Researcher: This site on the Microbacterium AbiEi family antitoxin, from a type IV toxin-antitoxin system, mixes oily side chains with charges and exposed loop backbone. A binder has to cover the former without leaving the polar groups short of partners.

The target sequence is: MTFVYFPDDALSATELAAARLDGHLIELGAGYLAADSPDTPWMRARSLRPVLGDVLAATHRTAAWVHGALDEAPPRWEVQRCSPHRLHRIPDWRLDYRDLQILPADLVRMAGVHITTPARTVADLARPDTGDPETLAALLSLLPEAATAALDWFRDNPGRPGARAARETLQEWLRTR

The starting minibinder, 63 residues long, is: MKKNTITAKELIAEFKQDAEEQPGRASSLLGQLKVFYASLYPKLSPEEKKAFEEAIEFLKKRQ

Predicted starting complex, target first:
Amino acid sequence: MTFVYFPDDALSATELAAARLDGHLIELGAGYLAADSPDTPWMRARSLRPVLGDVLAATHRTAAWVHGALDEAPPRWEVQRCSPHRLHRIPDWRLDYRDLQILPADLVRMAGVHITTPARTVADLARPDTGDPETLAALLSLLPEAATAALDWFRDNPGRPGARAARETLQEWLRTR
Amino acid sequence: MKKNTITAKELIAEFKQDAEEQPGRASSLLGQLKVFYASLYPKLSPEEKKAFEEAIEFLKKRQ
């Protein structure tokens, strides 16, 4: 039984779009599923495999979406490299690429792709320059333990831009939850 | 491998691999695998159902 499809694999993009309009497929991430397939964090991660490959990790809102904090996928895929080497290829216009390496300690692997841990995702979203307050709130509502884990992450990773403001936001959330 | 489709057998294998690589996530993976099994159950072959049930037991032992 096969239930995940991507453009230009077994079917063309046109054939996949027709199958979606006929109600046989639904879109998820960069792929298509059989219409009765479940929408889980593992499946969301799997749907990003053609985009992320081995060298990119989902970050920020994309990671929050994979973790289940957002109902709809973000309009652009926020990604960073896992590799120590700079990437020379031109990213897809749908990618919001940051040329900053994510170290393995800040990654989980799911469905063959790399996603920032809940702690790192919260830390990234709490920063004023890269964050998103509504996504942060949704992720903390889903995974409240990640607030303390993110504070531990900032303690263990000192000197990050925006860390003071991010820590204050997380401490306030913990006081008022 | 350019193949970007996934079969039930391949999905099961990837769940087991993820659980082995990340022991702390077995409970989350178990919950998700049960959702897949329930959703796909009417369309699964007897062989595929057995594979799902074995994988569920595998993950239960790793919780």

Modeller: Every structure and binding change here is a computational prediction, not an observation.

Researcher: Does glutamine in place of the binder's Thr5 make it stick better to the target?

Modeller: No, predicted binding stays roughly where it was. In this loop, threonine touches the target's Thr2 and Tyr5, and its backbone hydrogen-bonds to target Asp9. Glutamine keeps only the Thr2 contact, though a new backbone hydrogen bond from binder Asn4 to target Arg46 may compensate. The starting design remains the running best.

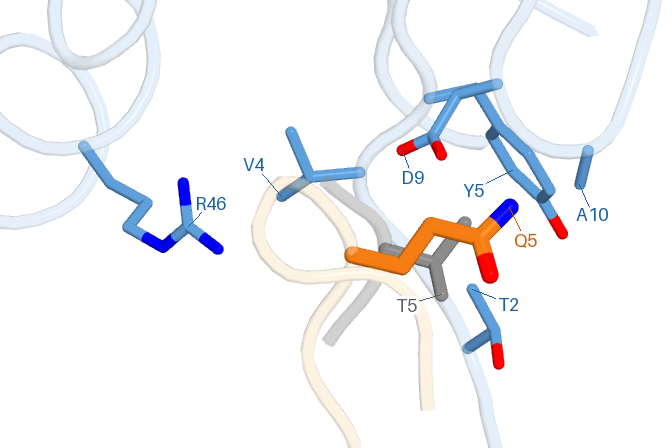
Glutamine (orange) in place of Thr5 (gray), with target residues in blue, including Thr2, Tyr5 and Asp9. Only one of the repeated predictions is pictured each time, with dashes for its possible hydrogen bonds; a bond that most other predictions lack is treated as absent in the text.

Researcher: What affinity change is expected with tryptophan in place of Ala8?

Modeller: None to speak of, so alanine stays. Either residue, in the binder's first helix, makes a backbone-to-backbone hydrogen bond with target Met1. The large ring also rests against Met1, apparently to little benefit.

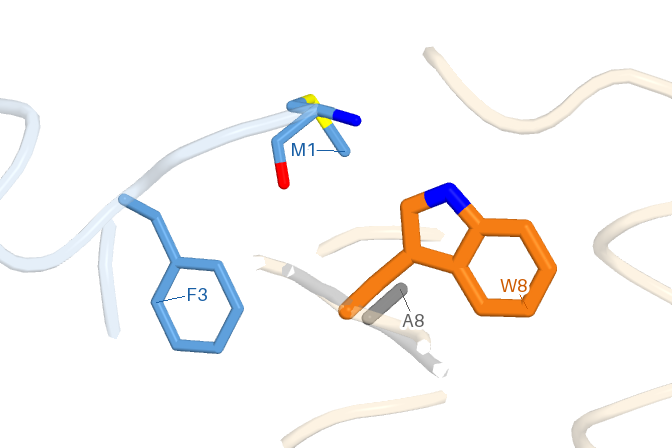
Tryptophan in place of Ala8, with target Met1 and Phe3.

Researcher: Is binding stronger or weaker with methionine in place of Phe36?

Modeller: Neither; it is predicted to be about equal. From the second helix, phenylalanine lies against the target's Pro38, Thr40, Trp42 and Met43. Methionine, also hydrophobic, retains Pro38 and Met43, while binder Leu40 picks up a Pro38 contact. The mutation is not kept.

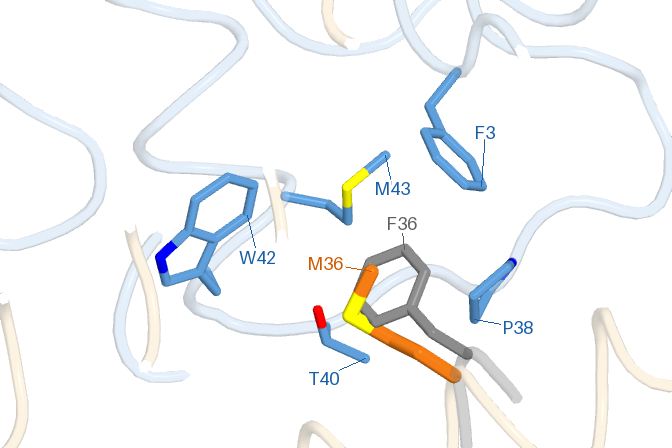
Methionine in place of Phe36, with target Pro38, Thr40, Trp42 and Met43.

Researcher: Does aspartate in place of Phe36 help the binder hold on?

Modeller: Yes, it improves predicted binding, and this variant becomes the running best. Aspartate gives up most of the ring's packing but hydrogen-bonds to target Thr40 and the backbone of target Trp42, which phenylalanine's side chain cannot do. The binder also shifts: its Phe15 reaches target Met110, and its Arg25 bonds to the backbone of target Ala105 and Leu107. The gain may come from both the local bonds and the new seating.

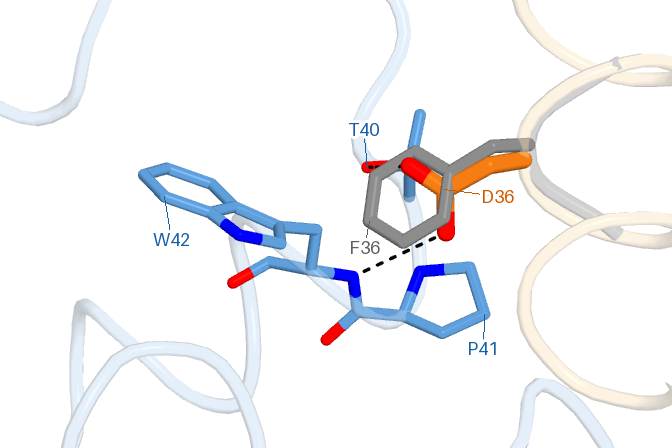
Aspartate in place of Phe36, with the old binder overlaid on the new pose beside target Thr40, Pro41 and Trp42.

Researcher: How is affinity expected to change with lysine in place of Phe15?

Modeller: A large decrease is predicted, so phenylalanine stays. Its ring extends from the first helix to the target's Trp42 and Met110. The lysine variant cannot be placed reliably on the target, plausibly because a charged tip suits that oily patch poorly.

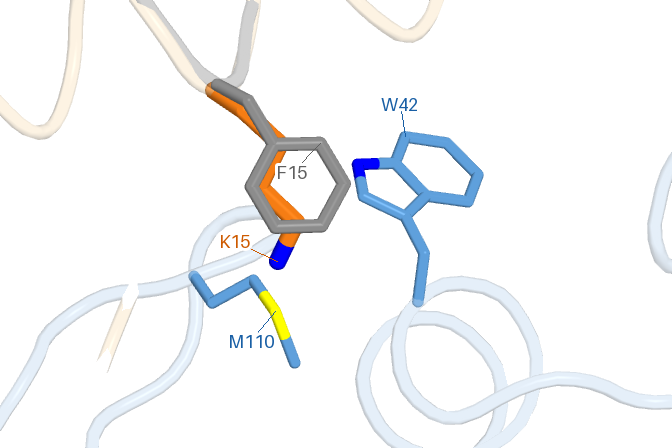
Lysine in place of Phe15, overlaid on the earlier pose beside target Trp42 and Met110.

Researcher: Stronger or weaker, with valine in place of Leu29?

Modeller: Weaker, by prediction, and leucine is retained. Leucine reaches from the second helix to the target's Val108 and Met110, whereas valine only grazes Val108, so it seems too short. A salt bridge from binder Glu14 to target Arg46 also disappears.

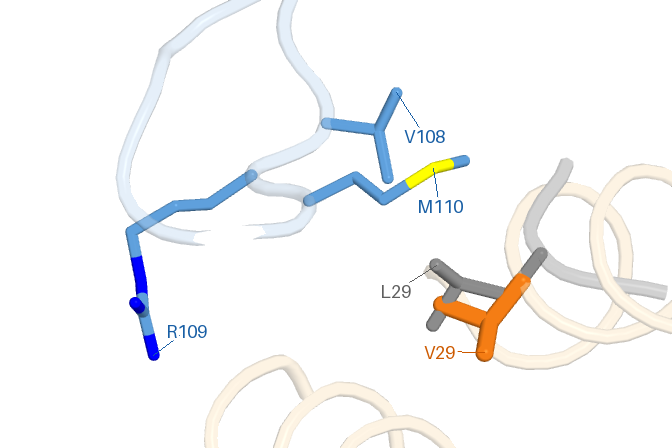
Valine in place of Leu29, with target Val108 and Met110.

Researcher: Does glycine in place of the binder's Asp36 improve its grip?

Modeller: No, it makes predicted binding much worse, and the bound arrangement becomes uncertain. Glycine has no side chain to bond with target Thr40 or the Trp42 backbone, and it may also loosen the helix. Aspartate stays.

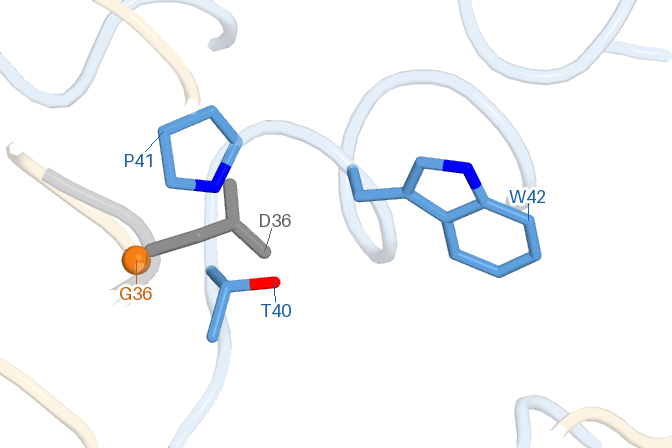
Glycine in place of binder Asp36, overlaid on the earlier pose beside target Thr40 and Trp42.

Researcher: What is the expected effect on affinity of aspartate in place of Gln22?

Modeller: A steep predicted drop, so it is set aside. From the loop between the helices, glutamine lies along target Arg109 and hydrogen-bonds to its backbone. The variant has no dependable placement. An acid might seem to suit arginine, but aspartate is shorter and lacks the amide's hydrogen-bond donor, which may matter more.

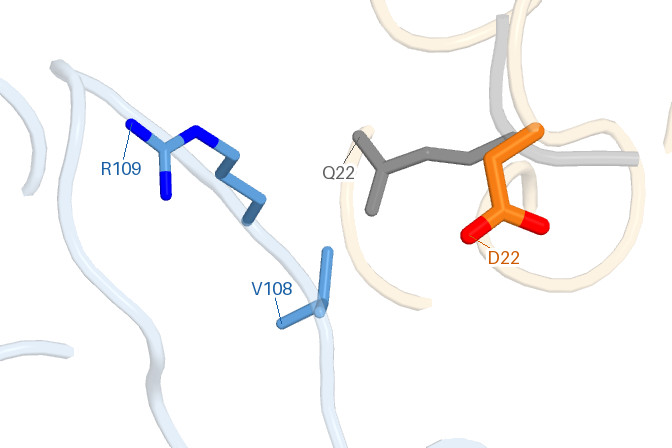
Aspartate in place of Gln22, overlaid on the earlier pose beside target Val108 and Arg109.

Researcher: And leucine in place of Gln22: stronger or weaker?

Modeller: Far weaker in the prediction, again without a trustworthy bound structure. Leucine offers similar bulk, but its side chain cannot bond to the backbone of target Arg109, suggesting that packing alone is insufficient. Glutamine remains.

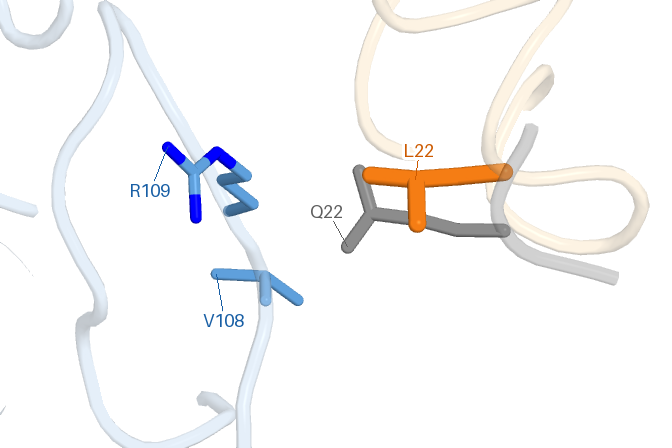
Leucine in place of Gln22, with target Val108 and Arg109.

Researcher: Does the binder stick better with lysine in place of Leu29?

Modeller: No, modelled binding is much worse, and how the variant sits is unresolved. Lysine has the length that valine lacks, but would bring charge to the target's nonpolar Val108 and Met110. This position probably needs both reach and hydrophobicity, and leucine stays.

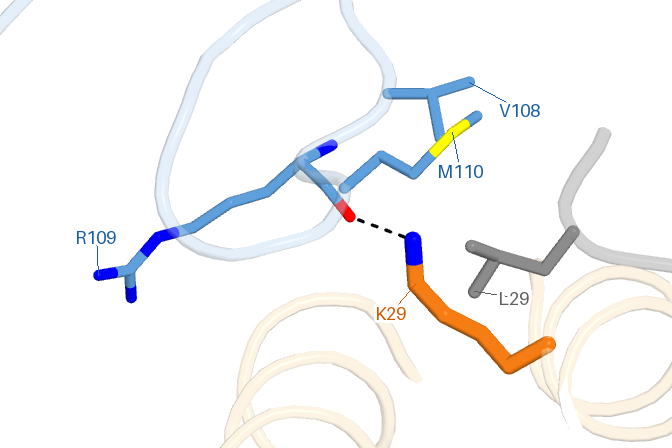
Lysine in place of Leu29, with target Val108, Arg109 and Met110.

Researcher: What affinity change should isoleucine in place of Leu11 bring?

Modeller: A predicted increase, making this variant the running best. Both residues meet target Trp42 from the first helix, and the salt bridge between binder Glu14 and target Arg46 is lost. The contacts do not explain the gain.

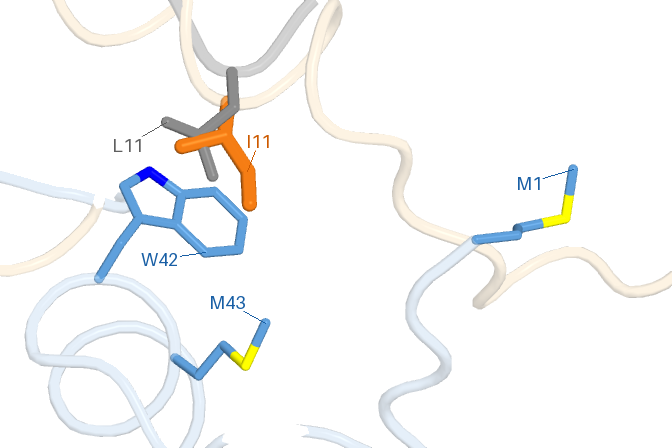
Isoleucine in place of Leu11, with target Met1, Trp42 and Met43.

Researcher: Which word fits glutamate in place of Gln22, stronger or weaker?

Modeller: Weaker, as computed, so glutamine is kept. Glutamate loses the hydrogen bond to target Arg109's backbone and hardly reaches that residue. The binder shifts, gaining contacts near its N-terminus but losing those from its Phe15 to target Met110 and its Arg25 to target Pro104. Since glutamate matches glutamine's length, the likely missing ingredient is the amide donor, which aspartate and leucine also lack.

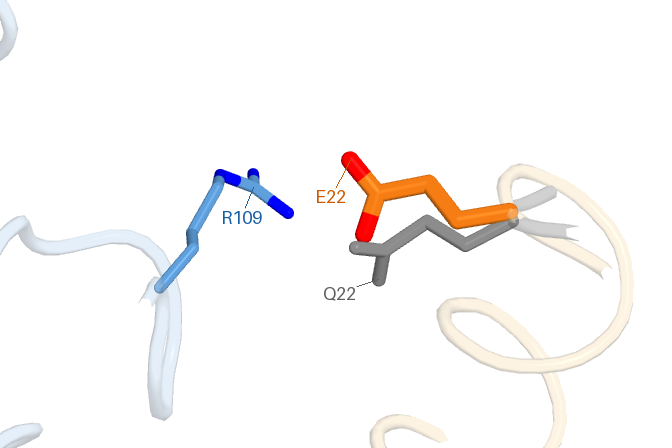
Glutamate in place of Gln22, with the old binder overlaid on the new pose beside target Arg109.

Researcher: Does arginine in place of Ser39 make the binder hold more tightly?

Modeller: Yes, predicted binding improves greatly, and this becomes the running best. Serine, on the second helix, only brushes the target's Pro38, Asp39 and Thr40. Arginine forms a salt bridge with Asp39, lies against Thr40 and hydrogen-bonds to the backbone of target Gly68. These gains, with some added packing elsewhere, appear to outweigh the nearby positive charge of target Arg44.

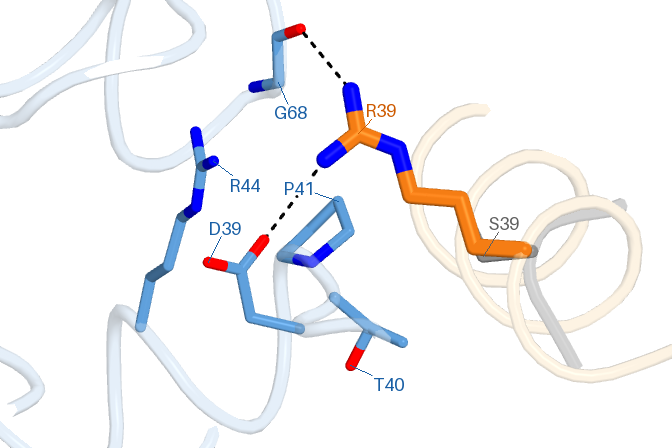
Arginine in place of Ser39, with target Asp39, Thr40, Arg44 and Gly68.

Researcher: What happens to expected affinity with glutamine in place of Arg39?

Modeller: It is predicted to decrease, so arginine stays. Glutamine touches the target's Pro38 and Thr40 but loses the links to Asp39 and Gly68. A new salt bridge from binder Lys43 to target Asp36 apparently cannot make up for that.

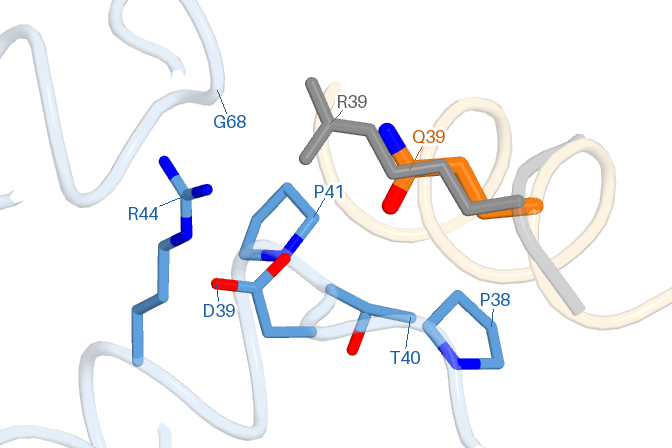
Glutamine in place of Arg39, with target Pro38, Asp39, Thr40 and Gly68.

Researcher: Is binding stronger or weaker with methionine in place of the binder's Asp36?

Modeller: Much weaker, the prediction says, and aspartate is retained. Methionine contacts the target's Pro38 and Met43 but forfeits the hydrogen bonds to Thr40 and Trp42. The binder moves, and its Phe15 and Arg25 lose contacts. Methionine matches phenylalanine in the starting design, so both probably fall short by lacking aspartate's polar anchor.

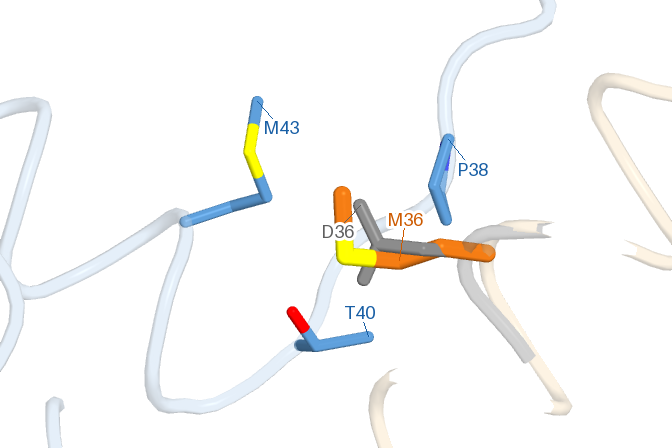
Methionine in place of binder Asp36, with the old binder overlaid on the new pose beside target Pro38, Thr40 and Met43.

Researcher: Does glutamate in place of Arg39 improve binding?

Modeller: No, it makes predicted binding worse and is not kept. Contact with target Thr40 survives, but the bonds to target Asp39 and Gly68 go, and no salt bridge forms with target Arg44. As with glutamine, a fairly long polar side chain seems no substitute for arginine's charge and reach.

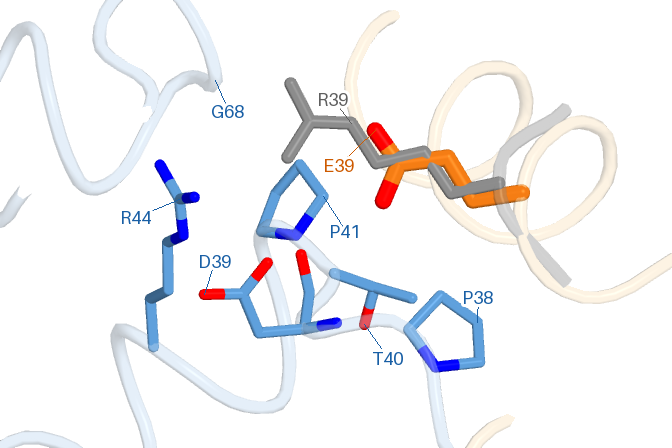
Glutamate in place of Arg39, with target Asp39, Thr40, Arg44 and Gly68.

Researcher: What affinity change is expected from leucine in place of Ile11?

Modeller: Essentially none, so isoleucine stays. Both touch the target's Phe3 and Trp42, and with leucine the binder's Ala8, Leu40 and Lys43 gain contacts with target Met1. Isoleucine's earlier advantage does not recur with Arg39 present, so it may depend on the surrounding sequence.

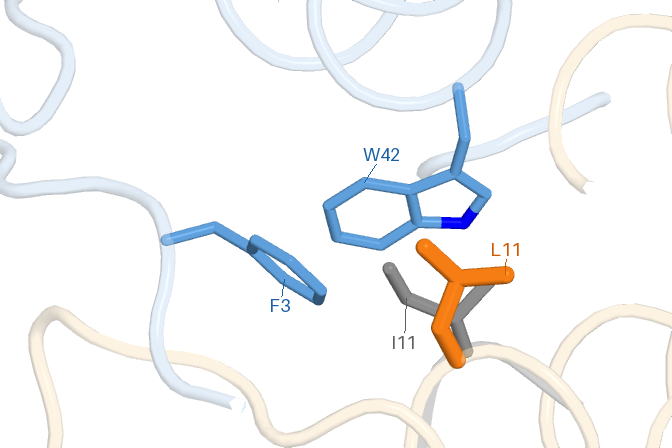
Leucine in place of Ile11, with target Phe3 and Trp42.

Researcher: With phenylalanine in place of Leu40, is binding stronger or weaker?

Modeller: Weaker, as modelled, so leucine remains. On the second helix, the ring keeps leucine's contacts with target Phe3 and Thr40 and adds Pro38. However, the binder's Asn4, Leu29 and Gln32 lose touch with the target's Phe6, Met110 and Pro41, respectively. Extra bulk here may disturb the fit elsewhere.

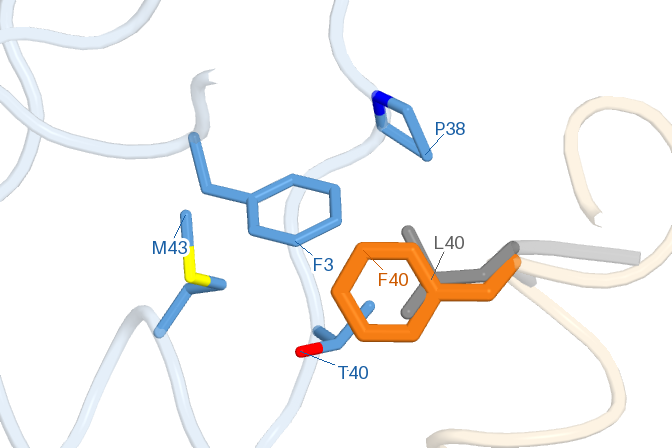
Phenylalanine in place of Leu40, with target Phe3, Pro38 and Thr40.

Researcher: Which design is best overall?

Modeller: The one with isoleucine in place of Leu11, aspartate in place of Phe36 and arginine in place of Ser39. Its interface is modelled with confidence, and it is predicted to bind far better than the starting design.

Its sequence is: MKKNTITAKEIIAEFKQDAEEQPGRASSLLGQLKVDYARLYPKLSPEEKKAFEEAIEFLKKRQ

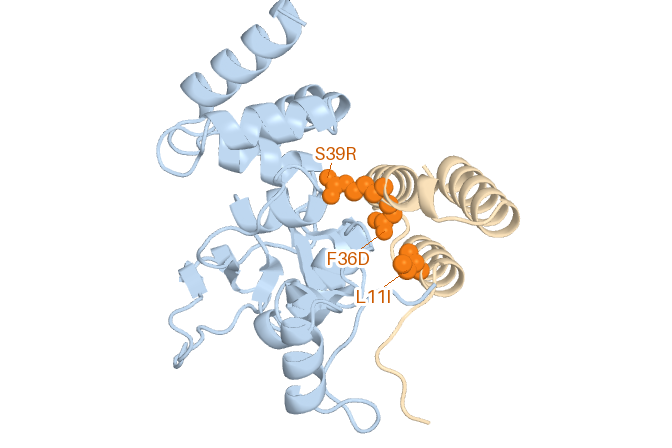
The whole final complex, with the target pale blue, the binder pale orange and the side chains that differ from the start as orange spheres.

Researcher: What does this target want from a binder?

Modeller: The predictions favor well-placed polar side chains at three binder positions. Aspartate at 36 bonds to target Thr40 and the Trp42 backbone, arginine at 39 reaches target Asp39 and the Gly68 backbone, and glutamine at 22 engages the backbone of target Arg109. Alongside these, they favor hydrophobic cover for the target's Trp42, Val108 and Met110, supplied by binder Phe15 and Leu29, with isoleucine or leucine at 11.

They argue against lysine at 15 or 29, a shorter side chain at 29, an acid or leucine at 22, and phenylalanine at 40. They also disfavor glycine or a large hydrophobic residue at 36, and serine, glutamine or glutamate at 39. Where this target offers backbone for hydrogen bonding, the predictions favor a side chain that can pair with it over one that merely covers it.